Biochemist: A phenylalanine on one of the target's helices lies against several nonpolar side chains of our 75-residue minibinder. The target is a Dabb family protein from Chitinophagaceae.

Target sequence: MKKTAYIFSLFASIVFANNLSAQTGSPLHLLRHIVIITFKTDSSGDSIKALDDTYTALSKSSLVKDFELGVNVSARDTALVKHVYVTTFASKDDMKGYSKNPEYARLFKLSLPIADDVTVVDYWVNK

Starting binder: QERRPIDDDELVEALERFLEENPDVDAAEALRAALALVRRYPGGIPISAPSPGDGESEELEAMIEEELRRAREAQ

Structural biologist: Every structure and binding outcome here is a prediction, unsupported by experiment. Each candidate is compared with the reference, the best binder so far.

Biochemist: What does p.Met63Gln do in the binder's third helix?

Structural biologist: Met63 has no consistent target contact. Computed binding goes down, and the candidate cannot be placed reliably. Contacts don't explain this; perhaps methionine supports the binder's fold.

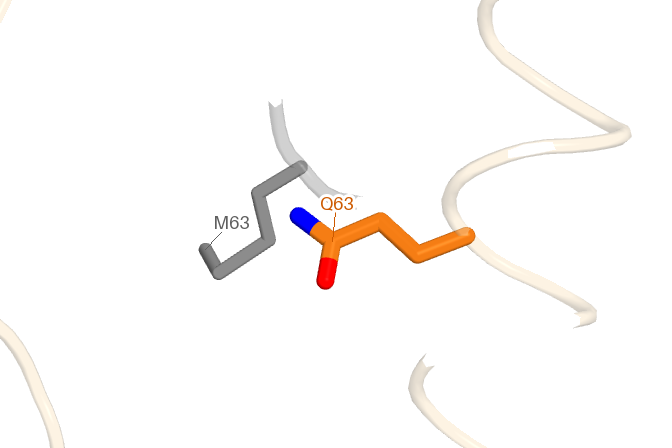
The p.Met63Gln candidate overlaid on the reference pose, with the old side chain gray, the new orange, and no target residue (otherwise blue) within range. Throughout, dashed lines are the polar contacts of just the one model drawn; the discussion ignores those that don't recur across predictions.

Biochemist: And p.Asp24Glu, in a binder loop?

Structural biologist: Asp24 forms a salt bridge with target Lys96. Computed binding holds about level. Glutamate only grazes that lysine, suggesting the bridge is dispensable. Aspartate stays.

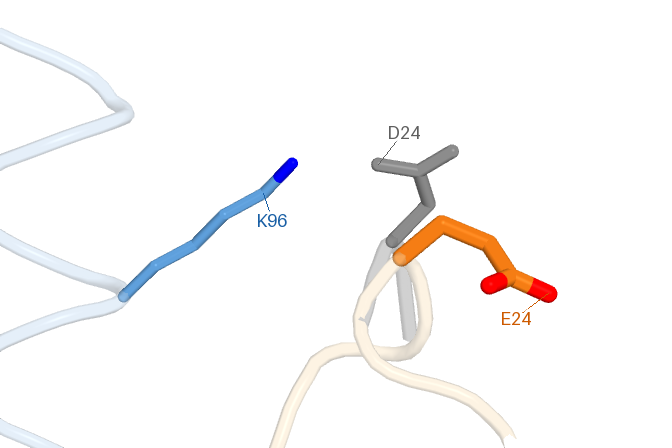
Substitution p.Asp24Glu beside target Lys96.

Biochemist: What about p.Leu35Glu, in the second helix?

Structural biologist: Leu35 rests against target Leu112, Ala115 and Val118. Computed binding goes down sharply, and no dependable pose emerges. Burying a charge in this nonpolar patch is probably costly.

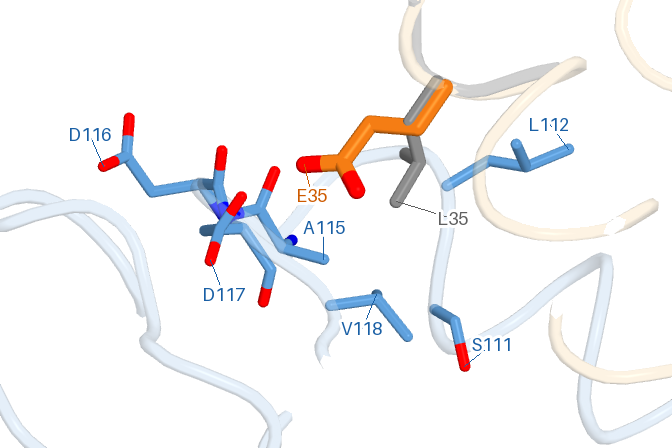
Substitution p.Leu35Glu overlaid on the reference pose, near target Leu112, Ala115 and Val118.

Biochemist: How does p.Leu15Val fare in the first helix?

Structural biologist: Leu15 touches that target phenylalanine, Phe108. There is little change in computed binding, so the reference stands. Valine still reaches the ring, which apparently suffices here.

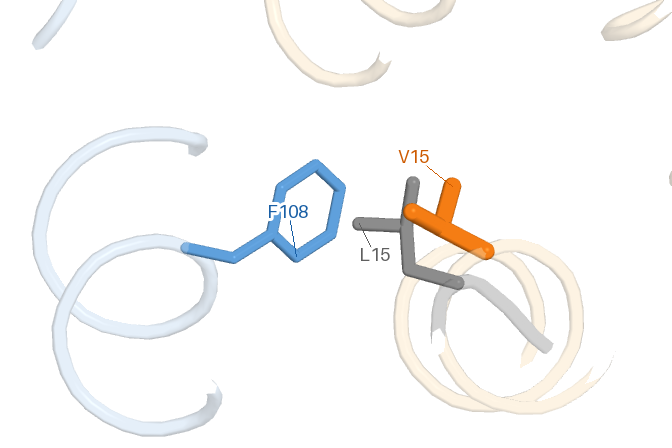
Substitution p.Leu15Val beside target Phe108.

Biochemist: And p.Arg39Lys, in the second helix?

Structural biologist: Arg39 hydrogen-bonds to the backbone of target Asp116. Computed binding goes up, making this the reference. Lysine keeps the same bond, so the contacts leave the gain unexplained.

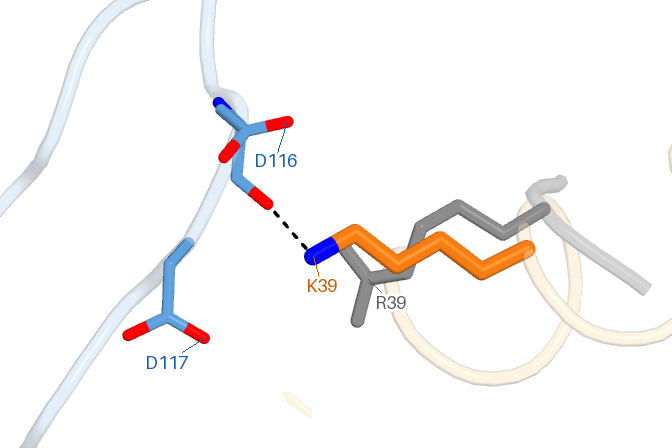
Substitution p.Arg39Lys with target Asp116 and Asp117.

Biochemist: With Lys39 carried forward, what does p.Leu35Met do?

Structural biologist: Here Leu35 contacts target Ala115 and Val118. Methionine sends computed binding down. It additionally reaches target Asp116 and Asp117, while binder Glu29 loses target Val120. The longer chain may nudge the helix out of position.

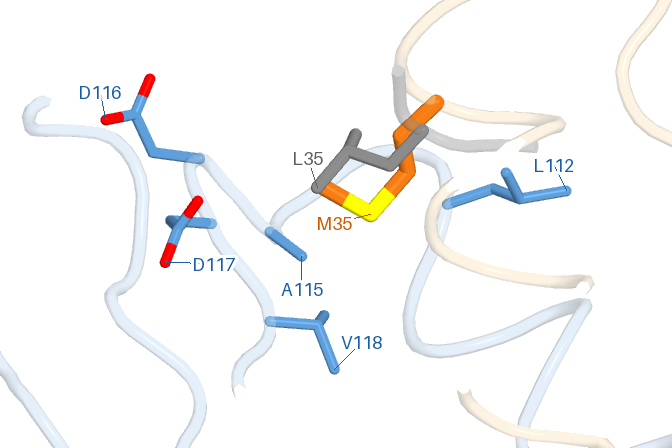
Substitution p.Leu35Met with target Leu112 and Ala115 through Val118.

Biochemist: What about p.Glu29Phe, on the same helix?

Structural biologist: Glu29 lies against Val120, on a target strand. Computed binding goes down. Phenylalanine touches the same valine without finding new partners, so its ring may remain largely exposed to water.

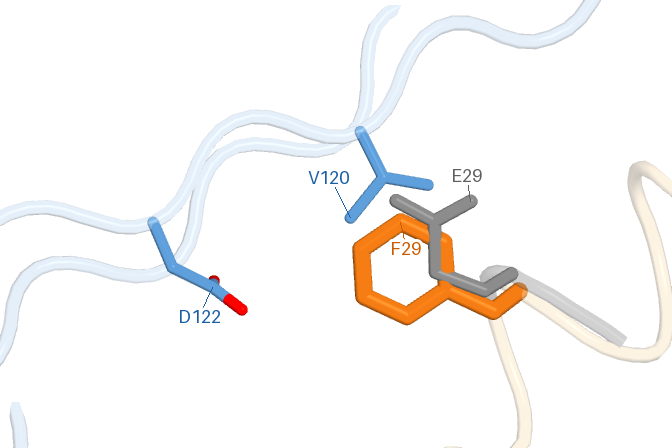
Substitution p.Glu29Phe near target Val120 and Asp122.

Biochemist: And nearby, p.Ala27Leu?

Structural biologist: Ala27 sits against target Tyr104. Computed binding goes down steeply. Leucine contacts target Tyr104, Ala105 and Phe108, but binder Glu16 and Glu29 lose target Ala105 and Val120, respectively. The extra bulk probably wedges the surfaces apart.

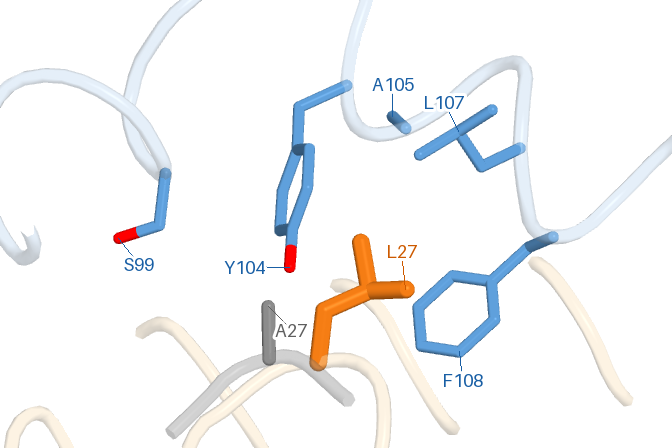
Substitution p.Ala27Leu among target Ser99, Tyr104, Ala105 and Phe108.

Biochemist: What happens with p.Arg32Asn?

Structural biologist: Arg32, in the binder's second helix, leans on target Val118. Computed binding falls a long way, although asparagine keeps that contact and hydrogen-bonds to the valine's backbone. Binder Glu29 loses target Val120. The new bond may not compensate for losing arginine's long hydrocarbon stem.

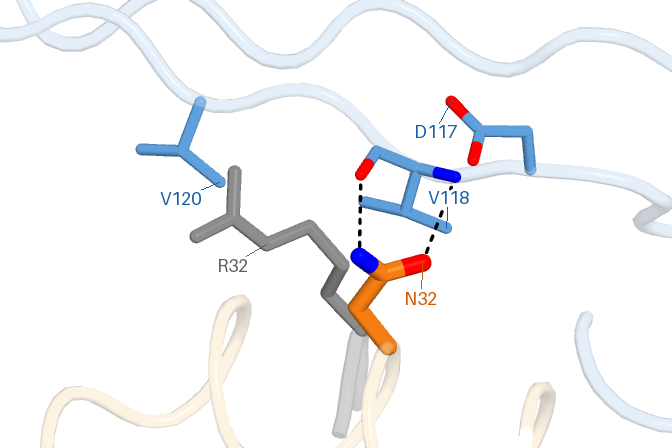
Substitution p.Arg32Asn with target Asp117, Val118 and Val120.

Biochemist: Back in the loop, how about p.Asp24Lys?

Structural biologist: Asp24 pairs with target Lys96. Reversing the charge takes computed binding down, and the lysines hardly meet. Since glutamate loses the bridge harmlessly, repulsion is the likelier cause.

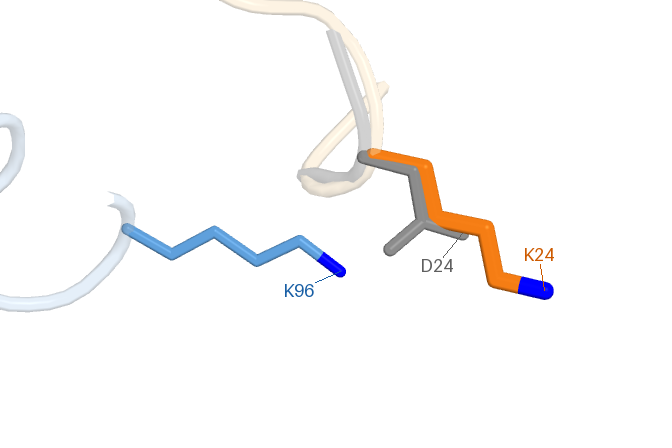
Substitution p.Asp24Lys near target Lys96.

Biochemist: And p.Leu68Ile, in the third helix?

Structural biologist: Leu68 makes no persistent contact with the target. Computed binding goes up, and this candidate becomes the reference. Isoleucine makes none either, but binder Ala27 now touches target Ser99 and forms a backbone hydrogen bond with it, while binder Glu29 leaves target Val120. Altered internal packing may reseat the second helix.

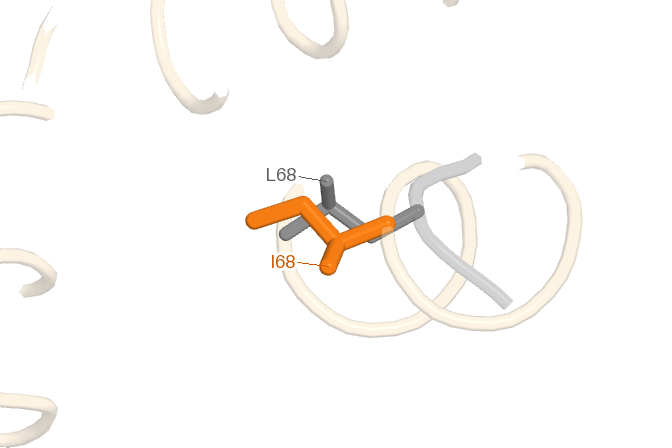
Substitution p.Leu68Ile, with no target residue close enough to show.

Biochemist: With Lys39 and Ile68 in place, what does p.Leu15Val do?

Structural biologist: Leu15 still meets target Phe108. This time computed binding goes down heavily. Valine touches the ring, but binder Leu19 and Ala27 lose it, and the hydrogen bond to target Ser99 disappears. This arrangement seems to need leucine's reach, so tolerance in one background need not transfer to another.

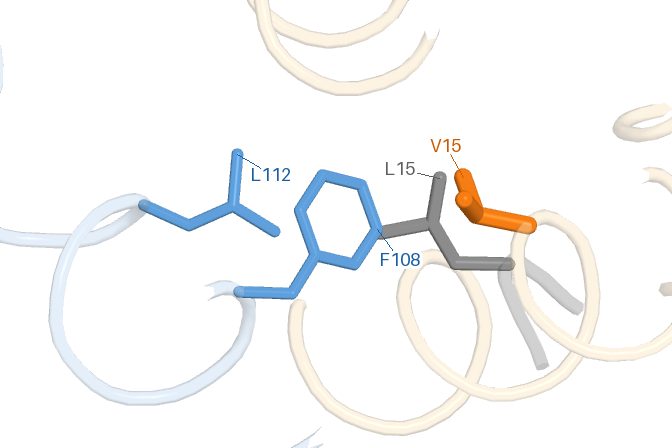
Substitution p.Leu15Val with target Phe108 and Leu112.

Biochemist: How does p.Arg32His compare with the reference?

Structural biologist: Arg32 rests on target Val118. There is a large drop in computed binding. Histidine merely brushes the valine, and binder Ala27 loses both its bond to target Ser99 and its contact with target Phe108. Like asparagine, histidine may be too short, or lack a useful positive charge.

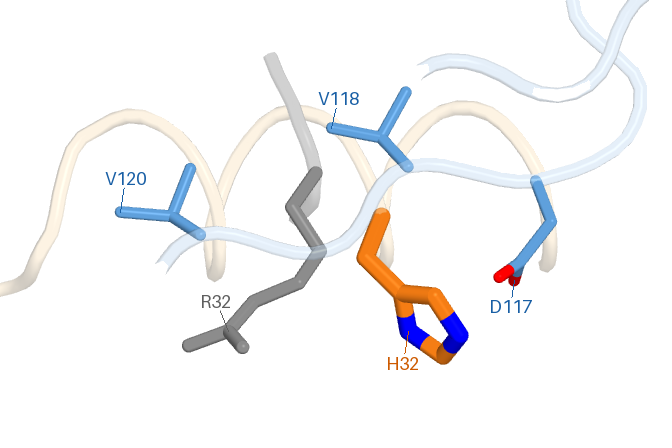
Substitution p.Arg32His near target Asp117, Val118 and Val120.

Biochemist: What about the reversal, p.Lys39Arg?

Structural biologist: Lys39 now bonds to the backbone of target Asp116 and forms a salt bridge with target Asp117. Computed binding goes down. Arginine makes both interactions too, so the cause is unclear, but lysine is preferred in both backgrounds.

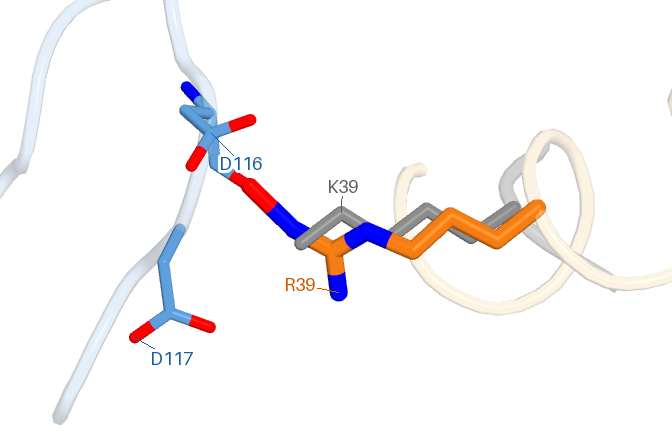
Substitution p.Lys39Arg beside target Asp116 and Asp117.

Biochemist: And p.Leu35Val?

Structural biologist: Leu35 touches target Leu112, Ala115 and Val118. With valine, computed binding goes up, giving a new reference. Val35 contacts target Ala115, Asp117 and Val118. Binder Asp9 gains a salt bridge with target Lys109, binder Lys39 switches its bridge to target Asp116, and binder Leu31 loses target Leu112 and Val118. Given the glutamate and methionine results, a compact nonpolar residue probably lets the helix settle better.

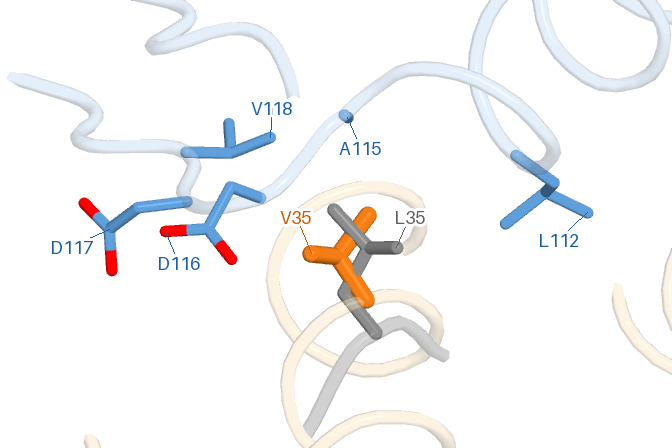
Substitution p.Leu35Val among target Leu112, Ala115, Asp117 and Val118.

Biochemist: What does p.Asp26Ala do in the loop?

Structural biologist: Asp26 touches target Met95 and lies near the like charge of target Asp122. Computed binding goes down markedly, leaving the pose uncertain. Aspartate may cap the start of the binder's second helix, a role that could outweigh any repulsion.

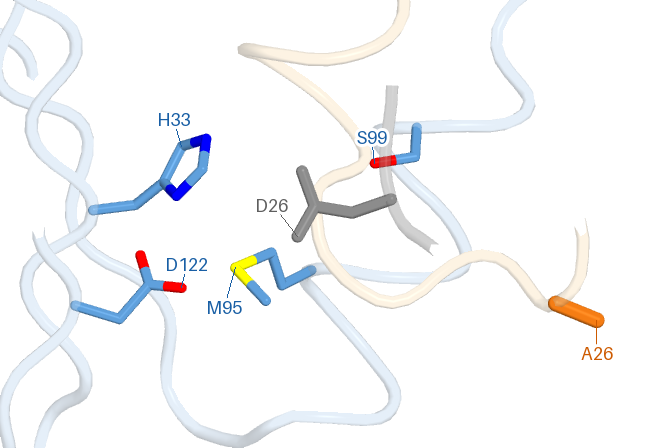
Substitution p.Asp26Ala overlaid on the reference pose, near target His33, Met95, Ser99 and Asp122.

Biochemist: And p.Asp9Asn, in the first helix?

Structural biologist: Asp9 pairs with target Lys109. Computed binding is essentially unchanged, and the reference stays. Asparagine has no lasting target contact, suggesting this bridge contributes little.

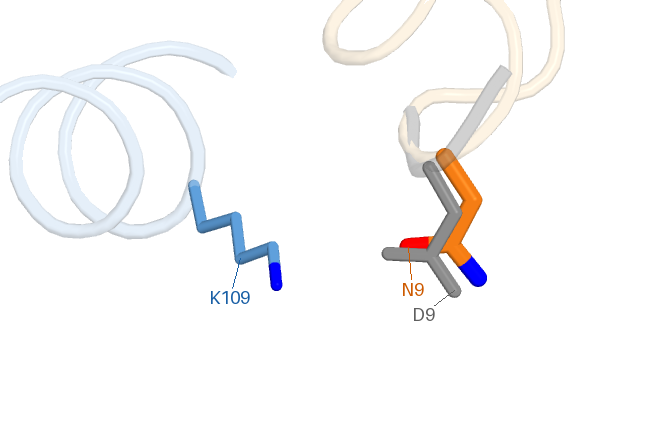
Substitution p.Asp9Asn near target Lys109.

Biochemist: Which candidate is best overall?

Structural biologist: The one carrying p.Leu35Val, p.Arg39Lys and p.Leu68Ile. Its computed binding is far above the starting binder's, and its interface is confidently predicted.

Its sequence: QERRPIDDDELVEALERFLEENPDVDAAEALRAAVALVKRYPGGIPISAPSPGDGESEELEAMIEEEIRRAREAQ

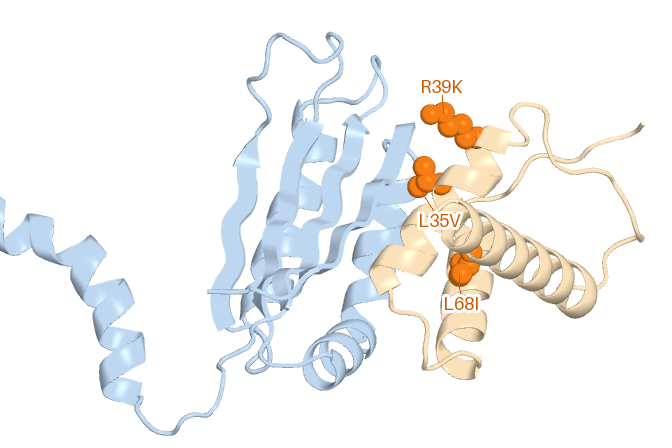
The final complex, with the target pale blue, the binder pale orange, and binder Val35, Lys39 and Ile68 as orange spheres.

Biochemist: So what does this target want from a binder?

Structural biologist: The predictions favor a nonpolar cradle for target Phe108, formed by binder Val12, Leu15, Leu19, Ala27 and Leu31. Binder position 15 does best at leucine's length, and position 27 stays small where it meets target Ser99 and Tyr104. Along target Ala115 through Val118, they favor a binder with long Arg32, compact nonpolar Val35, and Lys39 facing the aspartates. They also favor binder Asp26 in the loop and Ile68 away from the interface, whereas the salt bridges from binder positions 9 and 24 appear optional.

On the binder, the predictions argue against bulk at 27, phenylalanine at 29, asparagine or histidine at 32, negative charge or extra length at 35, lysine at 24, alanine at 26 and glutamine at 63. They favor side chains that fit the whole interface over those that simply touch more of the target.